Scientist: The target is a dinitrogenase iron-molybdenum cofactor biosynthesis domain-containing protein from Sulfuracidifex.

Target sequence: MICTTVDKDMRIQVFSKGELMILYDPEKKEVVYKEDNVALKSKARRPEATKECIKLKADTILGAHGSFCFPSFMMGRKAGKKLIYADPGTPVFEVKGKEVTISEVLYSSFTAMKERLTEHHT

Starting minibinder sequence: VEVELPEEDAEQILEVYRRRRGNPDYPDPFFYYRRDPEKKTYRFRFPSERDAFRFAAVISAGA

A model of the two together, with the target as the first chain:
Amino acid sequence: MICTTVDKDMRIQVFSKGELMILYDPEKKEVVYKEDNVALKSKARRPEATKECIKLKADTILGAHGSFCFPSFMMGRKAGKKLIYADPGTPVFEVKGKEVTISEVLYSSFTAMKERLTEHHT
Amino acid sequence: VEVELPEEDAEQILEVYRRRRGNPDYPDPFFYYRRDPEKKTYRFRFPSERDAFRFAAVISAGA
Repeated sequence: MICTTVDKDMRIQVFSKGELMILYDPEKKEVVYKEDNVALKSKARRPEATKECIKLKADTILGAHGSFCFPSFMMGRKAGKKLIYADPGTPVFEVKGKEVTISEVLYSSFTAMKERLTEHHT
Repeated sequence: VEVELPEEDAEQILEVYRRRRGNPDYPDPFFYYRRDPEKKTYRFRFPSERDAFRFAAVISAGA
């Protein structure tokens, strides 16, 4: 089972922006769980989305490129999950995903920090 | 490992890094960067994945 966040067109989106959280069975090509992404209400969206995927007992967590900042990556690894990423906008039914690398963690951490800083007046 | 960022984003991230570096819980990474004024970007280079990970850890540390 793959947990990820998507838009209304079932295209993967970064954890901080995806409107829906889903569990997807890639063998049957079926969505078996679909609800609003509650992480969007959190101040720490990427870690909260990762936490929710772990609660849903997915074995694999898929994030659009930019989703696995350092806290999310550590949380997913500590929970023993396979962590993969793909380009945002990819239809979930077509996704193959790449294993999250340290370069991806760095990129995602920069993206998360940029989002946080745009909320500050400096 | 290389990352290229818009100038504004890079300068804000470097300010965060400068504020948070030197924490004994998070070893300081070795890295360097070069500004490209024509593209208005910075290019960061981390000699190892360990340095990239350490930088990510430092800027992600809770205040």

Colleague: All structures and binding outcomes here are computed, and none is measured.

Scientist: Does A56G, in the binder's second helix, help or hurt?

Colleague: It hurts, by prediction. Neither the starting design nor this variant settles into a reliable pose, so contacts cannot explain it. Glycine generally destabilizes helices, which may contribute.

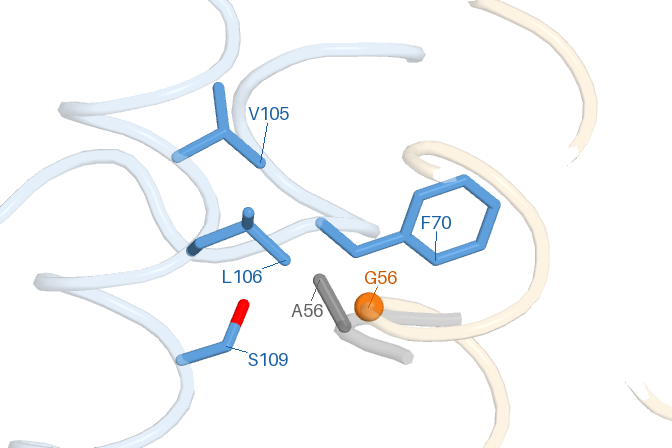
A56G near target Phe70, Val105, Leu106 and Ser109, with the old side chain gray, the new one orange and target residues blue. Each close-up shows one of several predicted models, with close polar atoms joined by dashes; the text follows the consensus of the predictions, so the two can differ.

Scientist: Does the V1L variant, changed in the first strand, lose affinity for the target?

Colleague: No, predicted affinity is about the same. Val1 has no dependable placement, and the longer leucine only grazes the target's Ser103 and Leu106. We keep the starting sequence.

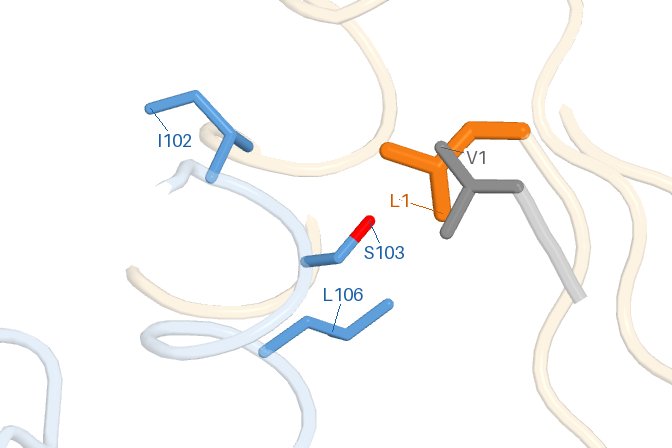
V1L with target Ile102, Ser103 and Leu106.

Scientist: Do A52W and A56L together reduce binding?

Colleague: Yes, they reduce predicted binding. Both add bulk to the second helix, and the pose remains uncertain. Neither replacement can be blamed individually.

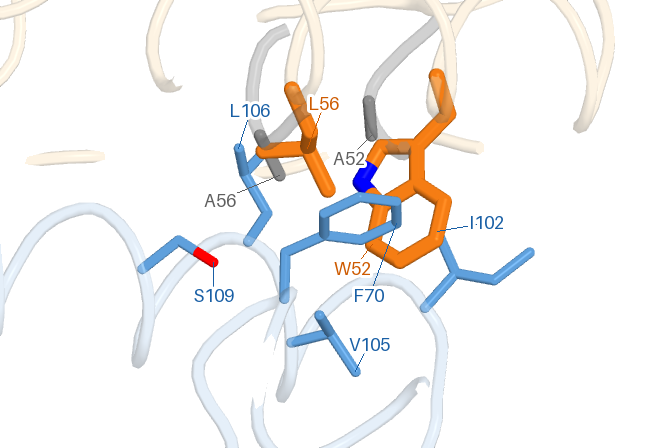
A52W and A56L with target Phe70, Ile102, Val105, Leu106 and Ser109.

Scientist: Will the target be bound less tightly after F53L, in that same helix?

Colleague: No, more tightly, the model suggests. With Phe53 there is no trustworthy pose, whereas Leu53 nestles against the target's Phe70, Phe73 and Ile102. A smaller, branched side chain probably fits this hydrophobic patch better than a rigid ring. This variant becomes the parent sequence.

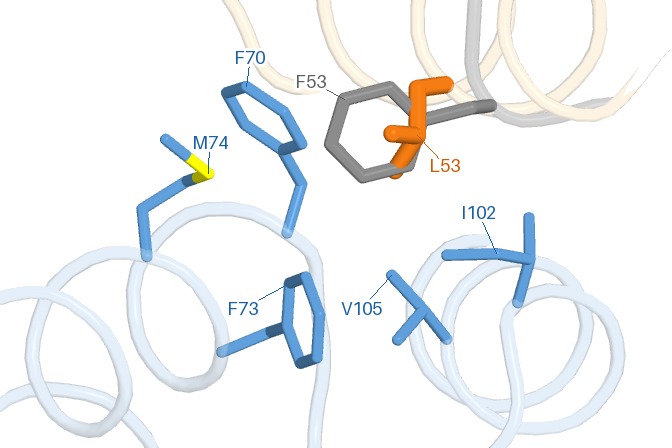
F53L with target Phe70, Phe73, Met74, Ile102 and Val105.

Scientist: Does L53R help or hurt?

Colleague: It is predicted to hurt. Leucine's contacts with target Phe70, Phe73 and Ile102 give way to an uncertain pose. Burying arginine's charge among those nonpolar groups is likely costly, so Leu53 stays.

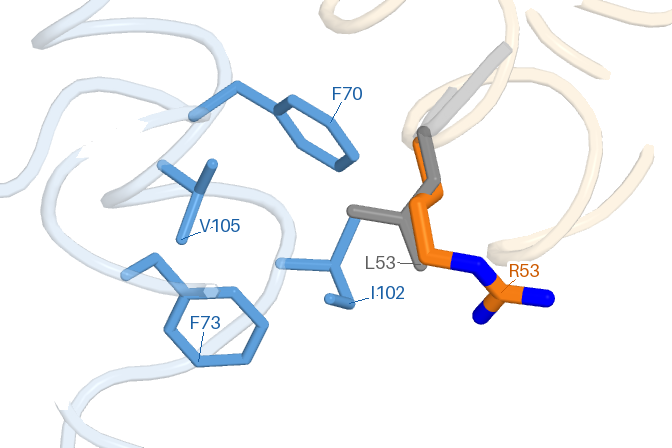
L53R with target Phe70, Phe73, Ile102 and Val105.

Scientist: Does the variant with V1N and E49T lose affinity?

Colleague: Yes, computed affinity is lost. In the parent sequence, Val1 rests on target Ser103, and Glu49, in the second helix, on target Ile102. With asparagine and threonine there, the binder has no reliable placement. Either replacement, or both, could be responsible.

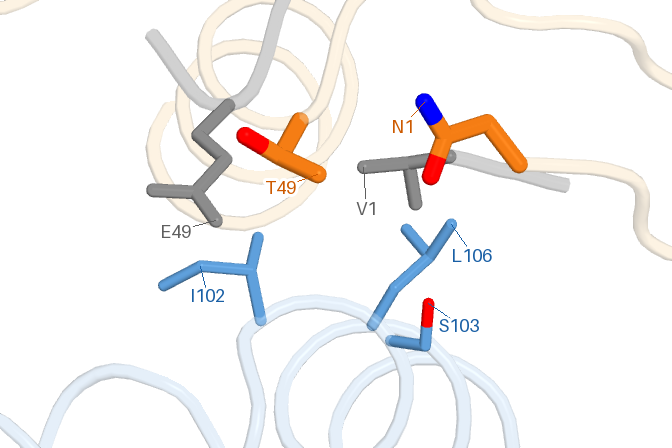
V1N and E49T with target Ile102, Ser103 and Leu106.

Scientist: Does S60Y, late in the second helix, reduce binding?

Colleague: No, it greatly increases predicted binding. Ser60 touches only Pro71 on the target. Tyr60 reaches Cys69, Pro71, Ser109 and Ala112, and makes a backbone hydrogen bond to Arg116. The large ring seems to fill space that serine leaves empty.

The pose also shifts. Binder Glu49 gains a salt bridge to target Arg77, Val3 meets target Ser103, and Gln12 meets target Phe110. Meanwhile, binder Val3 and Leu5 leave Phe110, and Asp9 leaves target Lys114. The gain may therefore reflect the whole new arrangement. Tyr60 is carried forward.

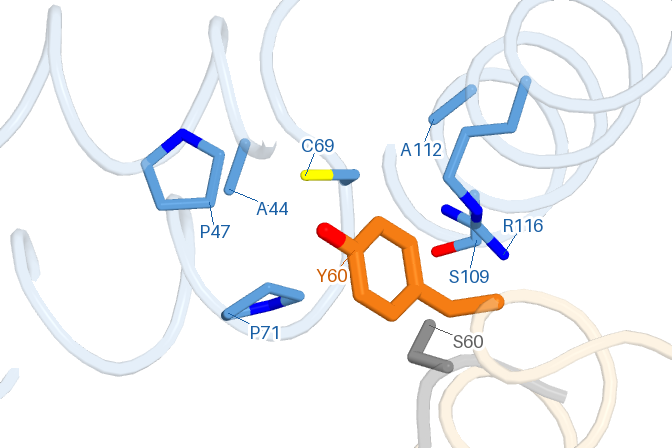
S60Y with target Pro47, Cys69, Pro71, Ser109, Ala112 and Arg116.

Scientist: Will the target be bound less tightly after A56F?

Colleague: Yes, far less tightly, according to the prediction. Binder Ala56 now sits against target Phe70 and Leu106, and with phenylalanine the pose becomes unreliable. There is probably no room for a ring where the helix lies so close to the target.

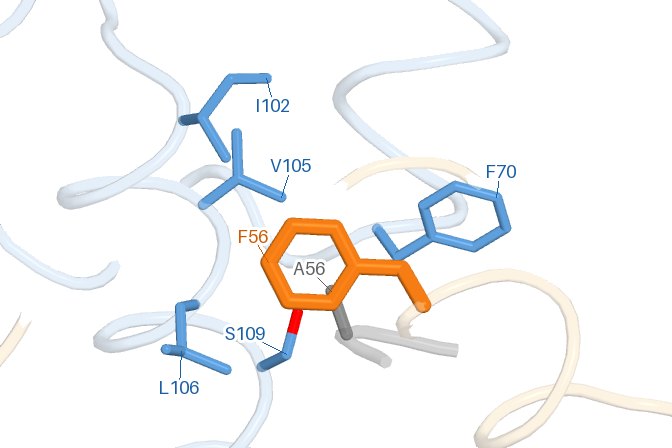
A56F with target Phe70, Ile102, Val105, Leu106 and Ser109.

Scientist: Does A61Q, at the end of that helix, help or hurt?

Colleague: It hurts in the model. Ala61 just brushes target Arg116, while Gln61 forms a backbone hydrogen bond with it. That looks like a gain, so the contacts do not account for the outcome.

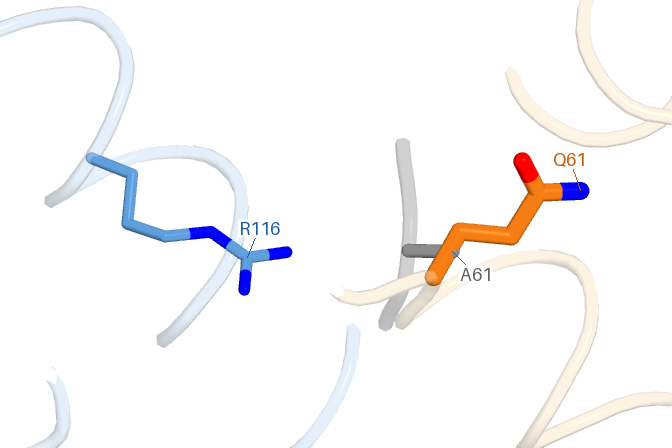
A61Q with target Arg116.

Scientist: Does the I13V variant, changed in the first helix, lose affinity?

Colleague: Yes, it is expected to. Both side chains lean on target Phe110, but valine is a carbon shorter and may cover the ring less well. Binder Asp9 gains a salt bridge to target Lys114, and Gln12 and Val16 reach target Met113, yet these additions do not compensate.

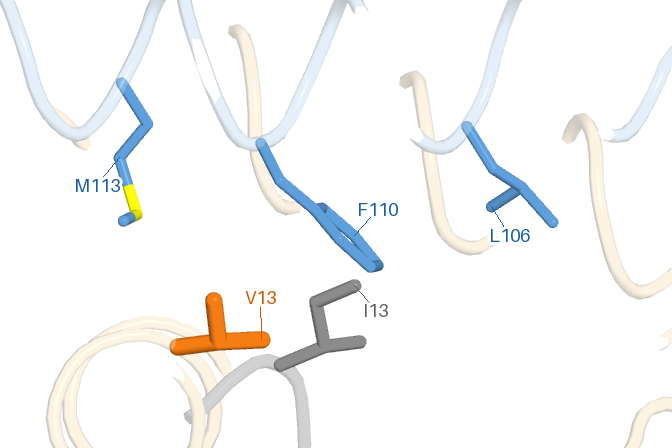
I13V with target Leu106, Phe110 and Met113.

Scientist: Does A56D reduce binding?

Colleague: Yes, predicted binding falls sharply. Alanine's fit against target Phe70 and Leu106 is replaced by an uncertain pose, plausibly because a carboxylate is poorly tolerated between hydrophobic residues. Taken with the glycine and phenylalanine variants, this suggests a site for something small, nonpolar and helix-friendly.

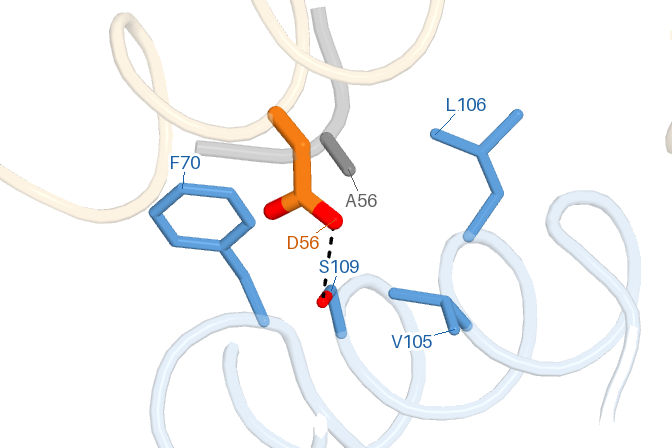
A56D with target Phe70, Val105, Leu106 and Ser109.

Scientist: Will the target be bound less tightly after E49D?

Colleague: Yes, less tightly, as modelled. Asp49 keeps the charge and the contact with target Ile102 but loses the salt bridge to target Arg77, presumably because it is too short. New contacts from binder Val16 to target Met113 and binder Phe46 to target Leu106 do not make up for it.

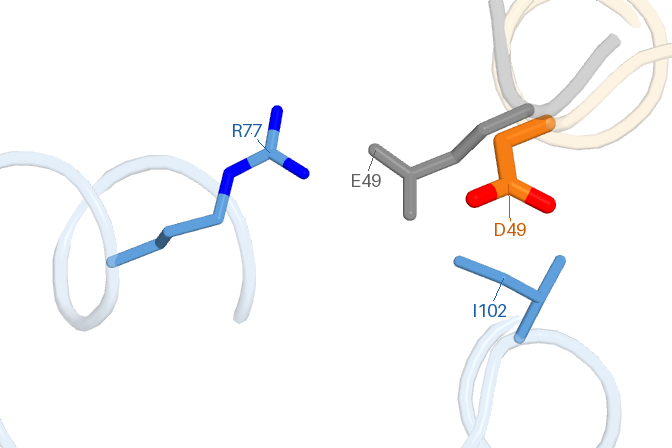
E49D with target Arg77 and Ile102.

Scientist: Does L5F, in the first strand, help or hurt?

Colleague: It is predicted to help. Leu5 touches target Leu106, and Phe5 keeps that contact while adding Tyr107, so the broader aromatic side chain likely covers more of the target helix. Binder Val16 also reaches target Met113, and Ala61 gains a backbone hydrogen bond to target Arg116. Phe5 joins the parent sequence.

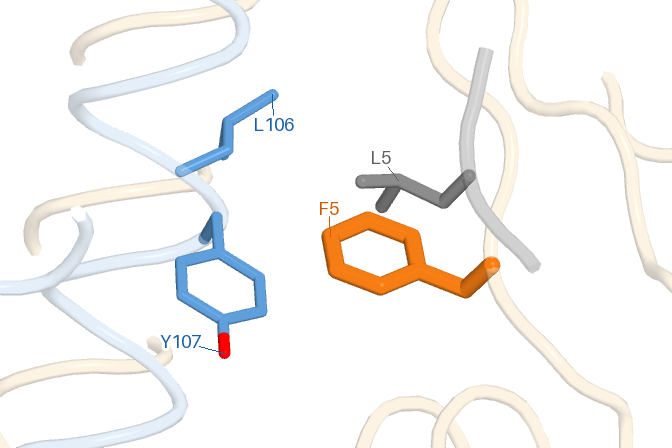
L5F with target Leu106 and Tyr107.

Scientist: Does the G62N variant, changed in the terminal loop, lose affinity?

Colleague: Yes, modelled affinity drops. Gly62 lightly touches target Met113 and Arg116, whereas Asn62 skims only Arg116, and the backbone hydrogen bond from binder Ala61 disappears. Glycine's flexibility may let the tail lie more comfortably against the target.

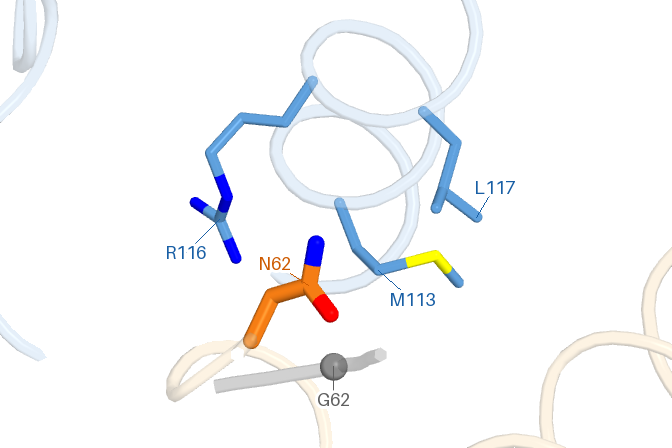
G62N with target Met113, Arg116 and Leu117.

Scientist: Does V1K reduce binding?

Colleague: No, predicted binding holds. Val1 touches target Ile102, while lysine finds no lasting partner, so this contact at the chain's tip appears to matter little. The parent sequence is unchanged.

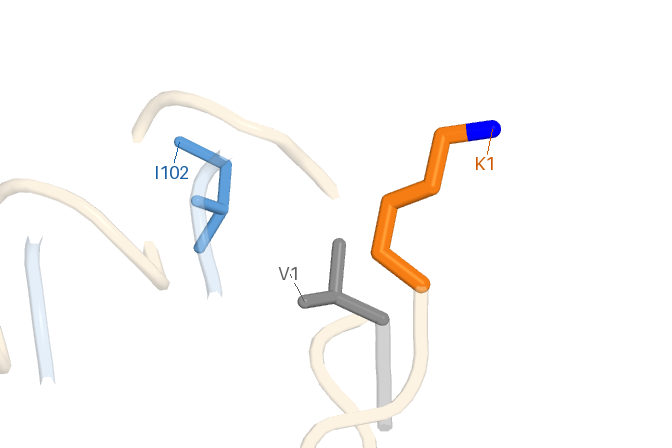
V1K with target Ile102.

Scientist: Will the target be bound less tightly after D9M and Q12E, both in the first helix?

Colleague: No, the prediction is tighter binding. Asp9 touches target Phe110, while Met9 spans Tyr107 and Phe110, placing a flexible nonpolar chain against two rings. Glu12 retains glutamine's contact with Phe110 and adds a salt bridge to target Lys114. Binder Val3 moves from target Leu106 to Ile102, and Val16 loses target Met113. Both replacements make chemical sense and both are kept, though their contributions cannot be separated.

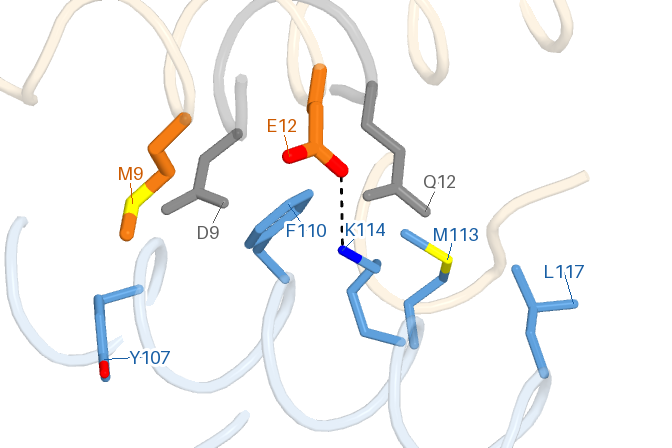
D9M and Q12E with target Tyr107, Phe110, Met113 and Lys114.

Scientist: Does V1A help or hurt?

Colleague: Neither, by prediction. Alanine gives up valine's contact with target Ile102, while binder Ala52 picks one up. As with leucine and lysine here, little changes, and Val1 stays.

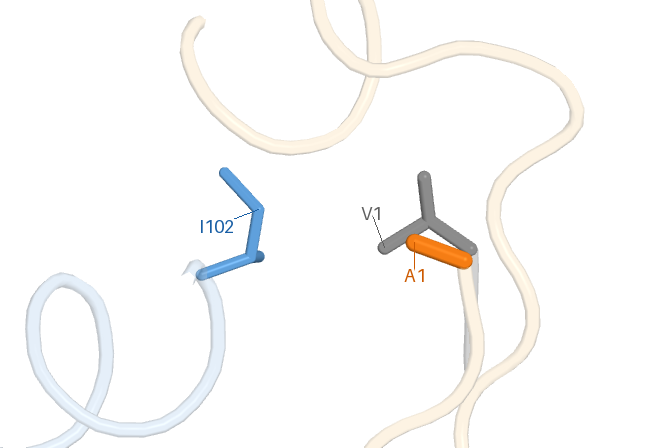
V1A with target Ile102.

Scientist: Does the variant with E12I and E49D lose affinity?

Colleague: Yes, predicted affinity is lost. Ile12 still touches target Phe110 and Asp49 still touches target Ile102, but the salt bridges to Lys114 and Arg77 are both gone. Binder Val3 and Phe46 gain target Leu106, while Val3 loses Ile102 and Ile59 loses Leu106. E49D is already unfavorable alone, so this does not establish what Glu12 is worth.

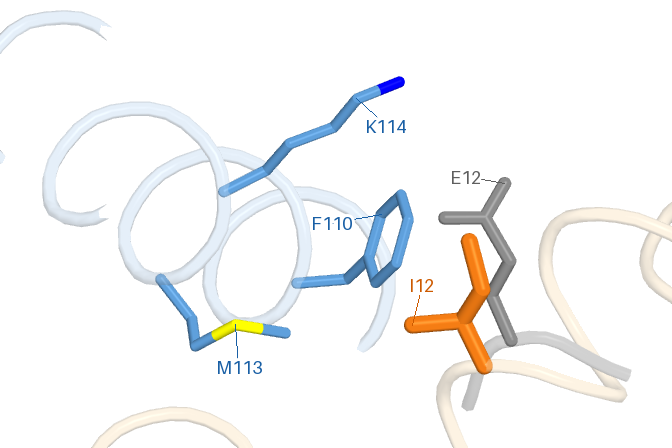
E12I, one of the two replacements, with target Phe110, Met113 and Lys114.

Scientist: Do I13M and A61N together reduce binding?

Colleague: No, they increase computed binding. Ile13 contacts target Phe110, and the longer Met13 reaches Leu106 as well. Asn61 loses alanine's backbone hydrogen bond to target Arg116 and only grazes that residue. Binder Phe46 gains target Leu106, Ala52 gains Ile102, and Ile59 moves from Leu106 to Ser109. Better hydrophobic coverage is a plausible reason, consistent with the shorter Val13 faring worse, but neither replacement is tested alone. Both are carried forward.

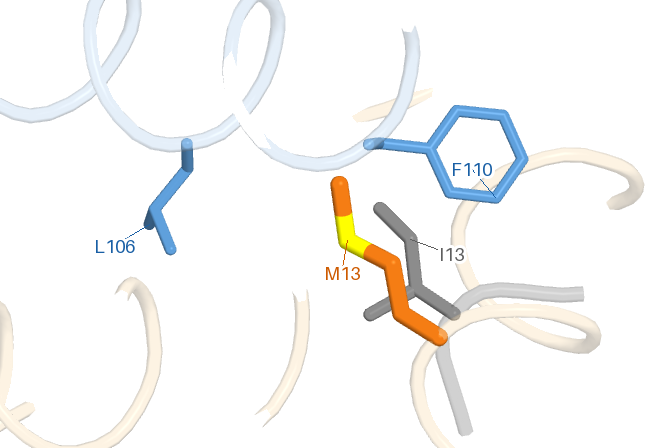
I13M, one of the two replacements, with target Leu106 and Phe110.

Scientist: Which design comes out best overall?

Colleague: That one, which carries L5F, D9M, Q12E, I13M, F53L, S60Y and A61N. It is predicted to bind far better than the starting design, and its modelled interface is confident.

Final sequence: VEVEFPEEMAEEMLEVYRRRRGNPDYPDPFFYYRRDPEKKTYRFRFPSERDALRFAAVIYNGA

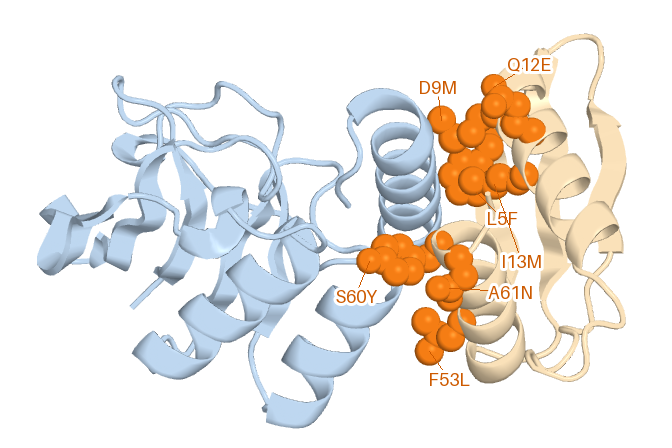
The whole final complex, with the target pale blue, the binder pale orange and side chains that differ from the start as orange spheres.

Scientist: So what does this target want from a binder?

Colleague: The predictions favor close hydrophobic coverage of a mostly helical surface, with side chains matched to the available space. On the binder's second helix, they favor leucine at 53, against target Phe70, Phe73, Met74 and Ile102, and alanine at 56, against Phe70 and Leu106. Tyrosine at 60 brings the largest predicted gain. In the final model it lies among target Cys69, Pro71, Ser109 and Ala112 and forms hydrogen bonds with Arg116 and Thr122.

Over the target's Leu106, Tyr107 and Phe110, they favor sizeable nonpolar side chains: phenylalanine at binder position 5 and methionines at 9 and 13, although each methionine arrives with another replacement. Binder glutamates supply the salt bridges, from 49 to target Arg77 and, with less direct evidence of benefit, from 12 to target Lys114. Binder position 1 is comparatively tolerant.

The predictions argue against charge at binder positions 53 and 56, a ring at either, glycine at 56, and shortening the side chains at 13 or 49. Near the tail, glutamine at 61 and asparagine at 62 are also disfavored, and an added contact is not enough by itself to signal a better design.